# Fitting a helical minibinder to the surface of RimI

How do you hold on to a patch of protein that offers so few side chains to hold? Our target is RimI, the ribosomal protein S18 acetylase from Desulfoluna. The site is a helix face rich in alanine and valine, bordered by an arginine, a histidine, loops and the end of the chain. A binder has to cover that nonpolar surface while accommodating the polar groups around it.

The target sequence is: MTTHRPIAETDWPRILDIQRECYAQHFRESLEALKSRWAFSPDTCLVAEGPSGIIGYALSHPWRQGHAPALGIPLDEGISPDLLYIHDVAVSKGARGSGAASLLVRALTACAVANGLNRMALTSVQKSAPFWTRHGFTPAAVDDALESYGDDAVYMVSPLPV

We start from this 68-residue minibinder: DLVEEILSELSGPDFSRIPDGAEEEAATLYERARRRIAESGLSARERVRVAERVVDIWDRIKEQLARR

This is the structural model for those sequences.
Amino acid sequence: MTTHRPIAETDWPRILDIQRECYAQHFRESLEALKSRWAFSPDTCLVAEGPSGIIGYALSHPWRQGHAPALGIPLDEGISPDLLYIHDVAVSKGARGSGAASLLVRALTACAVANGLNRMALTSVQKSAPFWTRHGFTPAAVDDALESYGDDAVYMVSPLPV
Amino acid sequence: DLVEEILSELSGPDFSRIPDGAEEEAATLYERARRRIAESGLSARERVRVAERVVDIWDRIKEQLARR
């Protein structure tokens, strides 16, 4: 059975391992950059656990529509938020097909609701847009340059309720 | 109590049996639930737990709306 919970300090070695499984080197971020999202918004950052331990993670934080934080740069100040920005959802290769990614996205939806936010946003990379479309995200305008995300990046928004 | 009140208000109607305005009524009740959770004074952890139940109820509401 797969469940979810808030990230704990001791989870970070495993979170980094999962990042390296899921992302090409260009998209891999330092521990400092990833932990800055957790430090910024600890209640919206989660792990998925299966029988053998952590199999996935999600990093998100309140943010503003039309803005995408630069990839790889520590997040240290917020702006006036109107949505939940999903920085990362990743599932270990051995747990693909387990439903862990969908479980995490539903948990992030609940985080958005709990924080009074009525939309979620993300920047899709590595051809992930079809997964996010299945969860109600569609391409939307973005004010920030997406250069750190690469040429194939797509800013996407989902209204809540989905 | 507050949590039971929030959830029962959202889950009370059978939207499959509302001929006109069901989608708008459901959206109105959802927005009220979301606002009440956010303004509730509950801990962050408790708000997430209540919000998970709201998400589950909303899945059932979508099914009811689809059956109209």

All the structures and binding changes here come from computer prediction, and none has been measured. Each design mutates the running best, initially the starting binder, and is compared with it.

## 1. Arg32→Leu + Arg45→Glu

We begin with Arg32 in the binder's second helix and Arg45 in its third. Neither touches the target consistently.

The pair is predicted to hurt binding badly, and the binder has no reliable placement. The contacts don't explain this. Losing two positive charges and adding a negative one might disturb the binder's electrostatics.

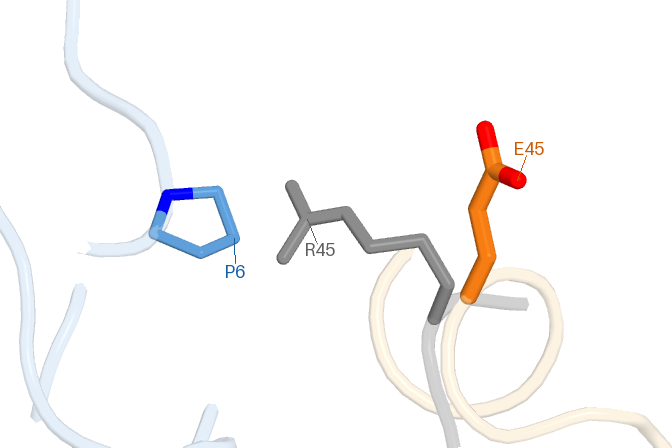
Arg45→Glu near the target's Pro6, with the old side chain gray, the new one orange and target residues blue. Here and below, any dashes link polar atoms that lie close in one sampled model; the description keeps to bonds found in a majority of the models.

## 2. Ala51→Pro + Asp59→Phe

Both positions are in the third helix. Ala51 rests against the target's Ala110, Val113 and Ala114, while Asp59 forms a salt bridge with the target's Arg106.

This variant is a much weaker predicted binder than the running best, and its position is uncertain. Proline lacks the backbone NH that a helix needs, so it is the natural suspect, although phenylalanine also gives up a charge pair.

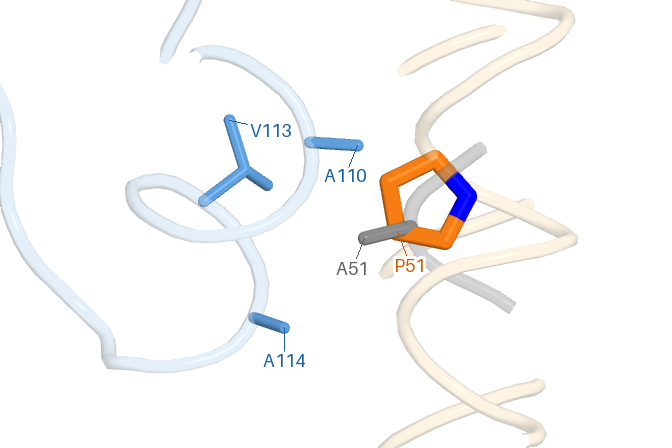
Ala51→Pro beside the target's Ala110, Val113 and Ala114.

## 3. Arg47→Phe

Arg47, early in the third helix, lies against the target's Ala114 and hydrogen-bonds to its backbone.

Binding is expected to be far looser, and no dependable complex emerges. Carbonyls near the end of a target helix often lack partners. Arginine can reach one and donate a hydrogen bond, which a phenyl ring cannot, and that probably matters here.

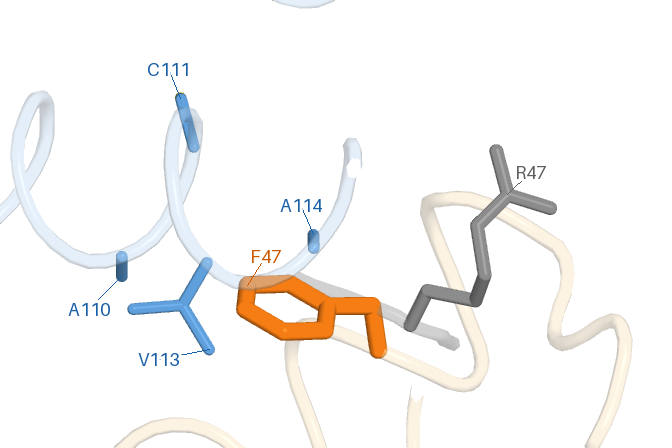
Arg47→Phe, overlaid on the earlier pose, with the target's Ala110, Cys111, Val113 and Ala114.

## 4. Ala27→Arg

Back in the second helix, Ala27 makes no lasting contact with the target.

The computed affinity exceeds that of the running best, so we carry Arg27 forward. It hydrogen-bonds to the backbone of the target's Pro161. A long donor side chain apparently bridges a gap that a methyl group could not.

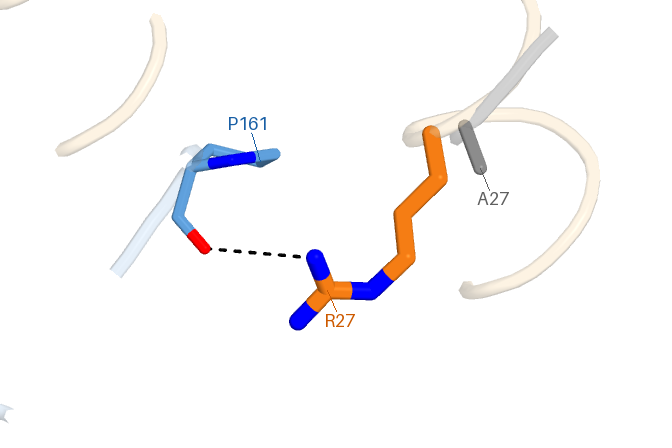
Ala27→Arg beside the target's Pro161.

## 5. Glu31→Asp + Val55→Met

Glu31, in the second helix, only grazes the target's Leu160. Val55, in the third, sits on the target's Thr109 and Ala110.

Together these seem to help predicted binding, and we keep both. Asp31 has no persistent contact, while Met55 preserves valine's partners and adds the target's Arg106. The binder's Val48 lets go of the target's Ala114. Methionine's flexible reach is a plausible explanation, but the pair prevents us from assigning credit.

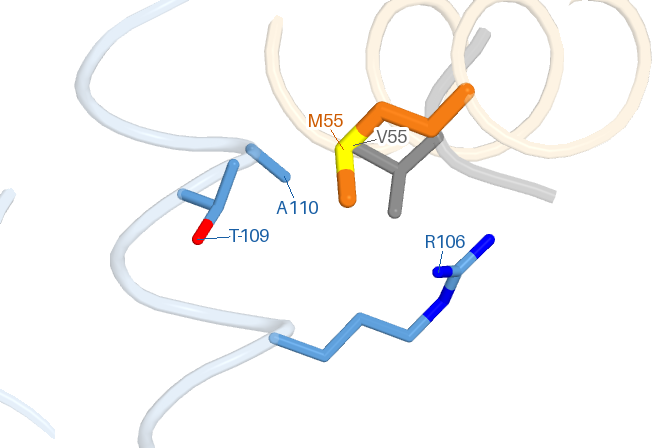
Val55→Met with the target's Arg106, Thr109 and Ala110.

## 6. Arg47→Val + Ala51→Phe

These neighbours on the third helix share the target's Ala114. Arg47 bonds to its backbone, and Ala51 touches it along with the target's Ala110 and Val113.

Against the running best, this is modelled as a far weaker binder, with no trustworthy docking position. Valine removes the hydrogen-bond donor, and phenylalanine probably crowds a close approach between helices. Either could be enough.

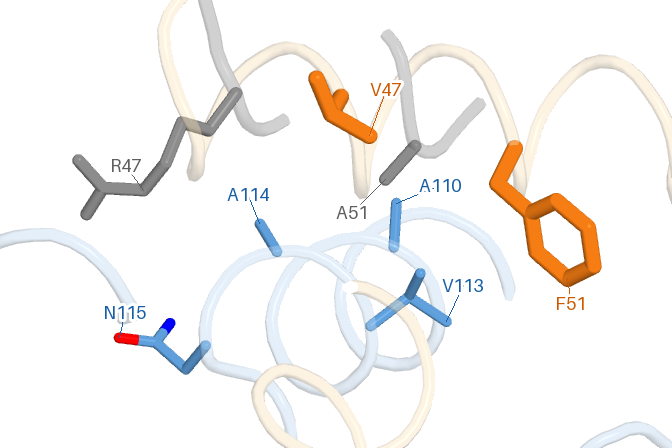
Arg47→Val + Ala51→Phe, overlaid on the earlier pose, with the target's Ala110, Val113, Ala114 and Asn115.

## 7. Tyr30→Glu + Arg45→Leu

Tyr30, in the second helix, leans on the target's Pro161. In the running best, the third helix's Arg45 touches the target's Pro6.

The prediction is for a much looser complex. Leu45 still meets Pro6, but Glu30 shifts to the target's Val162, which the binder's Trp58 now also packs against. Three binder residues lose hydrogen bonds to target backbone: Arg34 to Gly116, and both Trp58 and Lys62 to Val162. A carboxylate is probably a poor substitute for a ring against proline, though Leu45 may contribute.

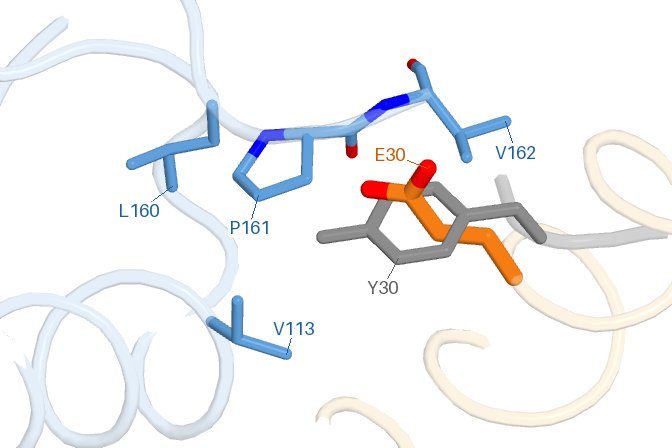
Tyr30→Glu with the target's Val113, Leu160, Pro161 and Val162.

## 8. Glu25→Leu

Glu25 lies in the second helix, without a regular partner on the target.

Predicted affinity roughly equals that of the running best, which stays as it is. Leucine finds no partner either. Elsewhere, the binder's Tyr30 gains a hydrogen bond to the target's Val162 backbone, while its Arg34, Ala51 and Trp58 lose their links to the target's Gly116, Ala114 and Pro161, respectively. Notice that individual contacts can shift with little net effect.

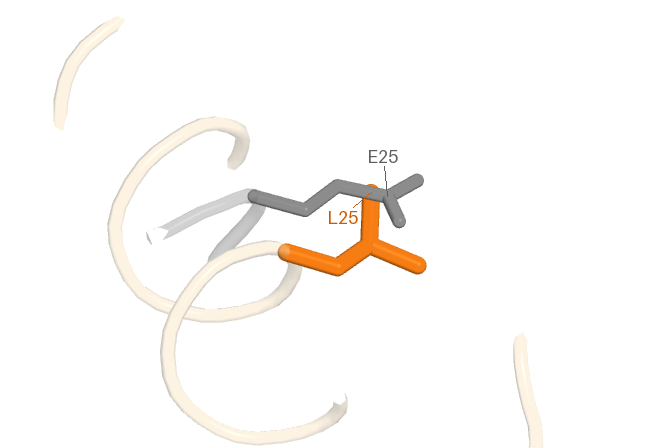
Glu25→Leu, with no target residue near enough to draw.

## 9. Tyr30→Phe + Trp58→Tyr

These two rings, from the second and third helices, both touch the target's Pro161. Trp58 also hydrogen-bonds to the backbone of the target's Val162.

The exchange appears to help binding in the prediction, and both mutations join the running best. Both new rings retain Pro161, and Phe30 also reaches the target's Val113, although Tyr58 lacks tryptophan's hydrogen bond. The binder's Arg27 now packs against Pro161, and its Arg34 switches its backbone bond from the target's Gly116 to Leu160. Slimmer rings may let this whole cluster settle more snugly, but we can't separate their effects.

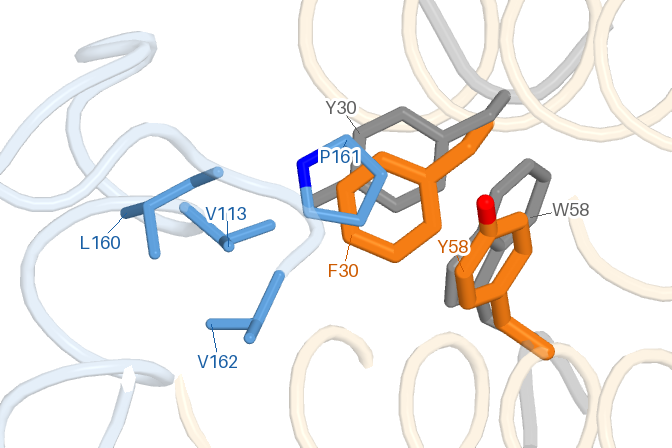
Tyr30→Phe + Trp58→Tyr with the target's Val113, Leu160, Pro161 and Val162.

## 10. Arg34→Tyr

From the second helix, Arg34 stretches across the target's Val113, Gly116 and Asn118 and bonds to the backbone of its Leu160.

The tyrosine variant is a weaker predicted binder, and we set it aside. Tyr34 keeps only Val113. The binder's Arg27 and Phe30 lose their packing on the target, though its Glu52 gains some on the target's His4. A rigid ring seems unable to reproduce arginine's combination of reach and hydrogen bonding.

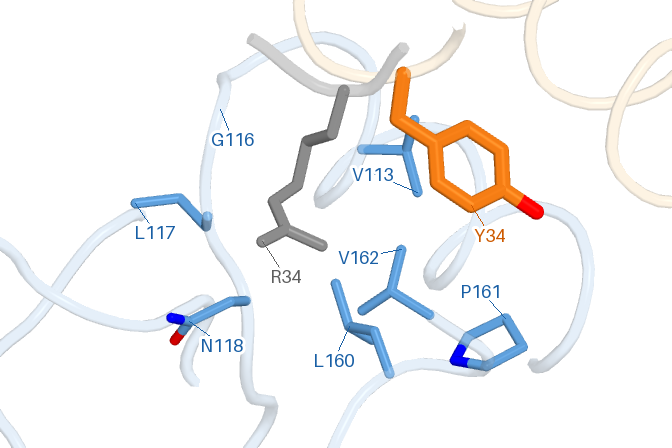
Arg34→Tyr with the target's Val113, Gly116, Asn118 and Leu160.

## 11. Arg47→Ser + Met55→Asn

On the third helix, Arg47 holds the target's Ala114, and Met55 covers the target's Arg106, Thr109 and Ala110.

This one is forecast to be far looser, and its placement cannot be trusted. Serine is probably too short to replace arginine's bond, while asparagine brings a polar amide to a largely nonpolar contact. Their separate costs are unknown.

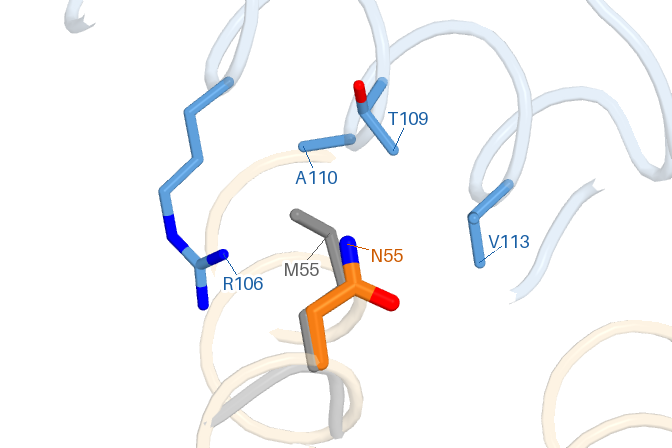
Met55→Asn, overlaid on the earlier pose, with the target's Arg106, Thr109, Ala110 and Val113.

## 12. Ala51→Met + Met55→Tyr

One turn apart on the third helix, Ala51 and Met55 together cover the target's helix from Arg106 to Ala114.

The modelled affinity trails that of the running best by a wide margin, with no convincing bound arrangement. Two larger side chains may prop the helices apart. Every replacement of Ala51 so far has fared badly, though always alongside another mutation.

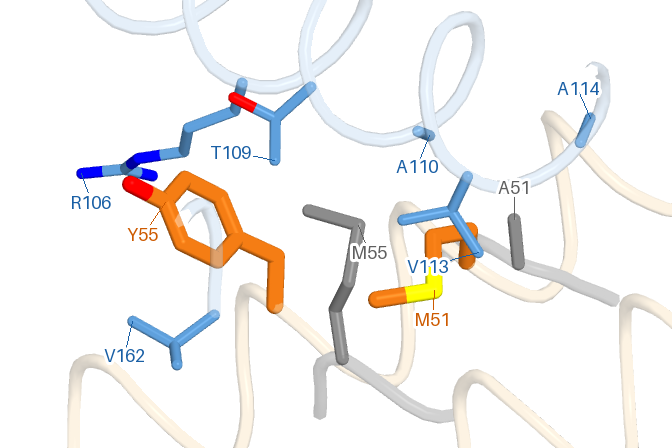
Ala51→Met + Met55→Tyr with the target's Arg106, Thr109, Ala110, Val113 and Ala114.

## 13. Arg34→Trp + Ala38→Leu

In the second helix, Arg34 spans the target's Val113, Gly116, Asn118 and Leu160. Ala38 just brushes the target's Ala114, Asn115 and Gly116.

The combination looks very damaging to predicted binding. Leu38 does pack against those three residues, but Trp34 retains only Val113. The binder's Phe30 loses Val113, and its Arg47 stops packing on Ala114. The added bulk may displace neighbours, so new contacts at one position need not improve the whole interface.

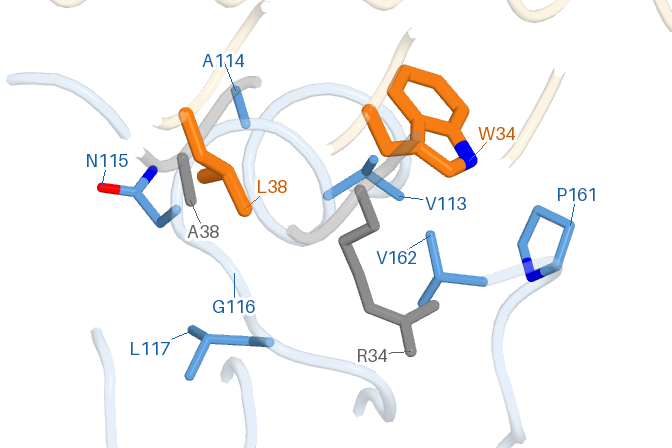
Arg34→Trp + Ala38→Leu with the target's Val113, Ala114, Asn115 and Gly116.

## 14. Arg34→Met + Arg49→Ala

Arg34 combines packing with its bond to the target's Leu160 backbone. Arg49, in the third helix, has no stable target contact.

This variant is computed to bind more weakly than the running best. Met34 keeps the target's Val113, Gly116 and Asn118, Ala49 remains out of contact, and the binder's Ile37 picks up the target's Ala114. The bond to Leu160 is gone, as it was with tyrosine and tryptophan. That suggests packing alone cannot replace Arg34, although losing Arg49 could also matter.

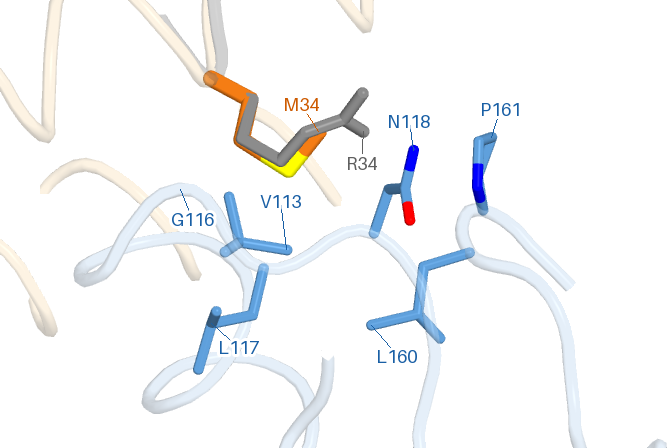
Arg34→Met with the target's Val113, Gly116, Asn118 and Leu160.

## 15. Val48→Phe

Val48, on the third helix, currently touches the target's Cys111.

In predicted binding, this design is about indistinguishable from the running best, so valine stays. Phe48 spreads over the target's His4, Ala107, Ala110 and Cys111, while the binder's Glu52 loses its packing on Ala110. There seems to be room for a ring, with gains and losses perhaps cancelling.

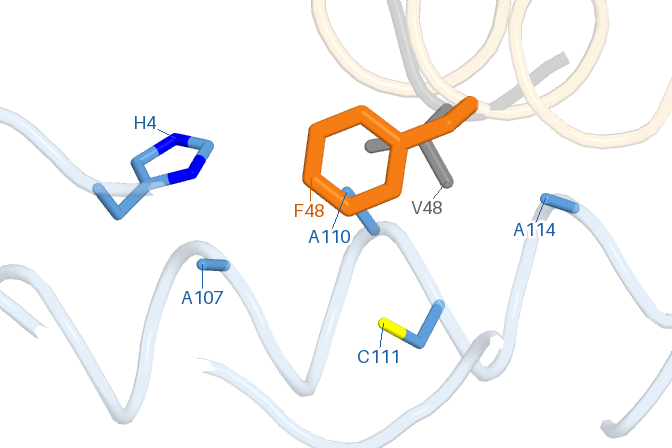
Val48→Phe with the target's His4, Ala107, Ala110 and Cys111.

## 16. Lys62→Pro

Late in the third helix, Lys62 hydrogen-bonds to the backbone of the target's last residue, Val162.

The expected affinity falls far below that of the running best. Pro62 makes no sustained contact, the binder's Arg27 loses its packing on the target's Pro161, and its Arg34 loses the bond to the target's Leu160. Proline removes a donor and may also distort the helix, and we cannot tell which matters more.

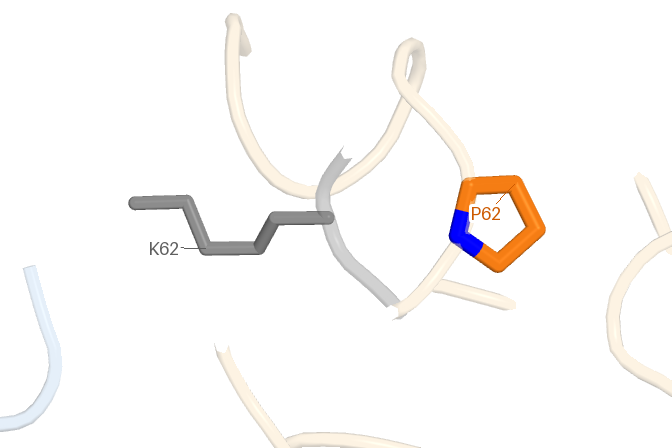
Lys62→Pro, with the old binder overlaid on the new pose and no target residue near enough to draw.

## 17. Asp59→Ala

Asp59 is one of two aspartates on the third helix that form salt bridges with the target's Arg106.

The mutation seems to make little difference to predicted binding, and the running best is unchanged. Ala59 loses the contact, but the binder's Asp56 still pairs with Arg106 and may be sufficient. This also strengthens our suspicion of the proline in design 2.

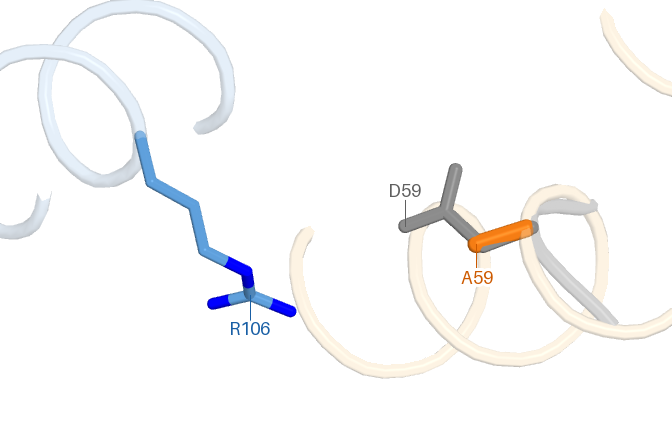
Asp59→Ala near the target's Arg106.

## What this surface asks of a binder

The best overall is design 9, which carries Ala27→Arg + Tyr30→Phe + Glu31→Asp + Val55→Met + Trp58→Tyr. It is predicted to bind far better than the starting binder, with a confidently modelled interface.

Its sequence is: DLVEEILSELSGPDFSRIPDGAEEEARTLFDRARRRIAESGLSARERVRVAERVMDIYDRIKEQLARR

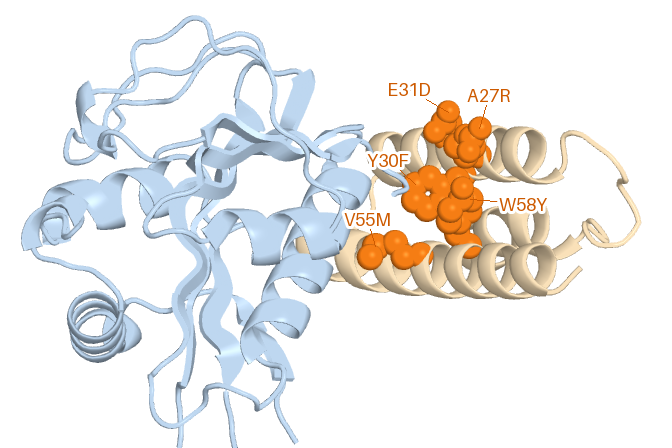
The final complex, with the target pale blue, the binder pale orange and side chains that differ from the start as orange spheres.

Against the target's helix, the predictions favor a close nonpolar fit: a small alanine at binder position 51 and a flexible methionine at 55. Around the target's Pro161, they favor modest aromatic rings, Phe30 and Tyr58. These preferences come from paired mutations, so treat them with some caution.

Around that packing, they favor long, positively charged side chains that can reach target backbone. The binder's Arg47 bonds to Ala114, Arg34 to Leu160 and Lys62 to Val162, while Arg27 reaches Pro161. The binder's Asp56 and Glu52 meet the target's Arg106 and His4, though neither was varied. Binder positions 25, 48 and 59 tolerate the single substitutions tried.

The predictions argue against proline in the third helix, extra bulk at binder position 51, a negative charge at 30, and giving up the arginines at 34 and 47, whose reach and hydrogen bonding none of the replacements appears to match.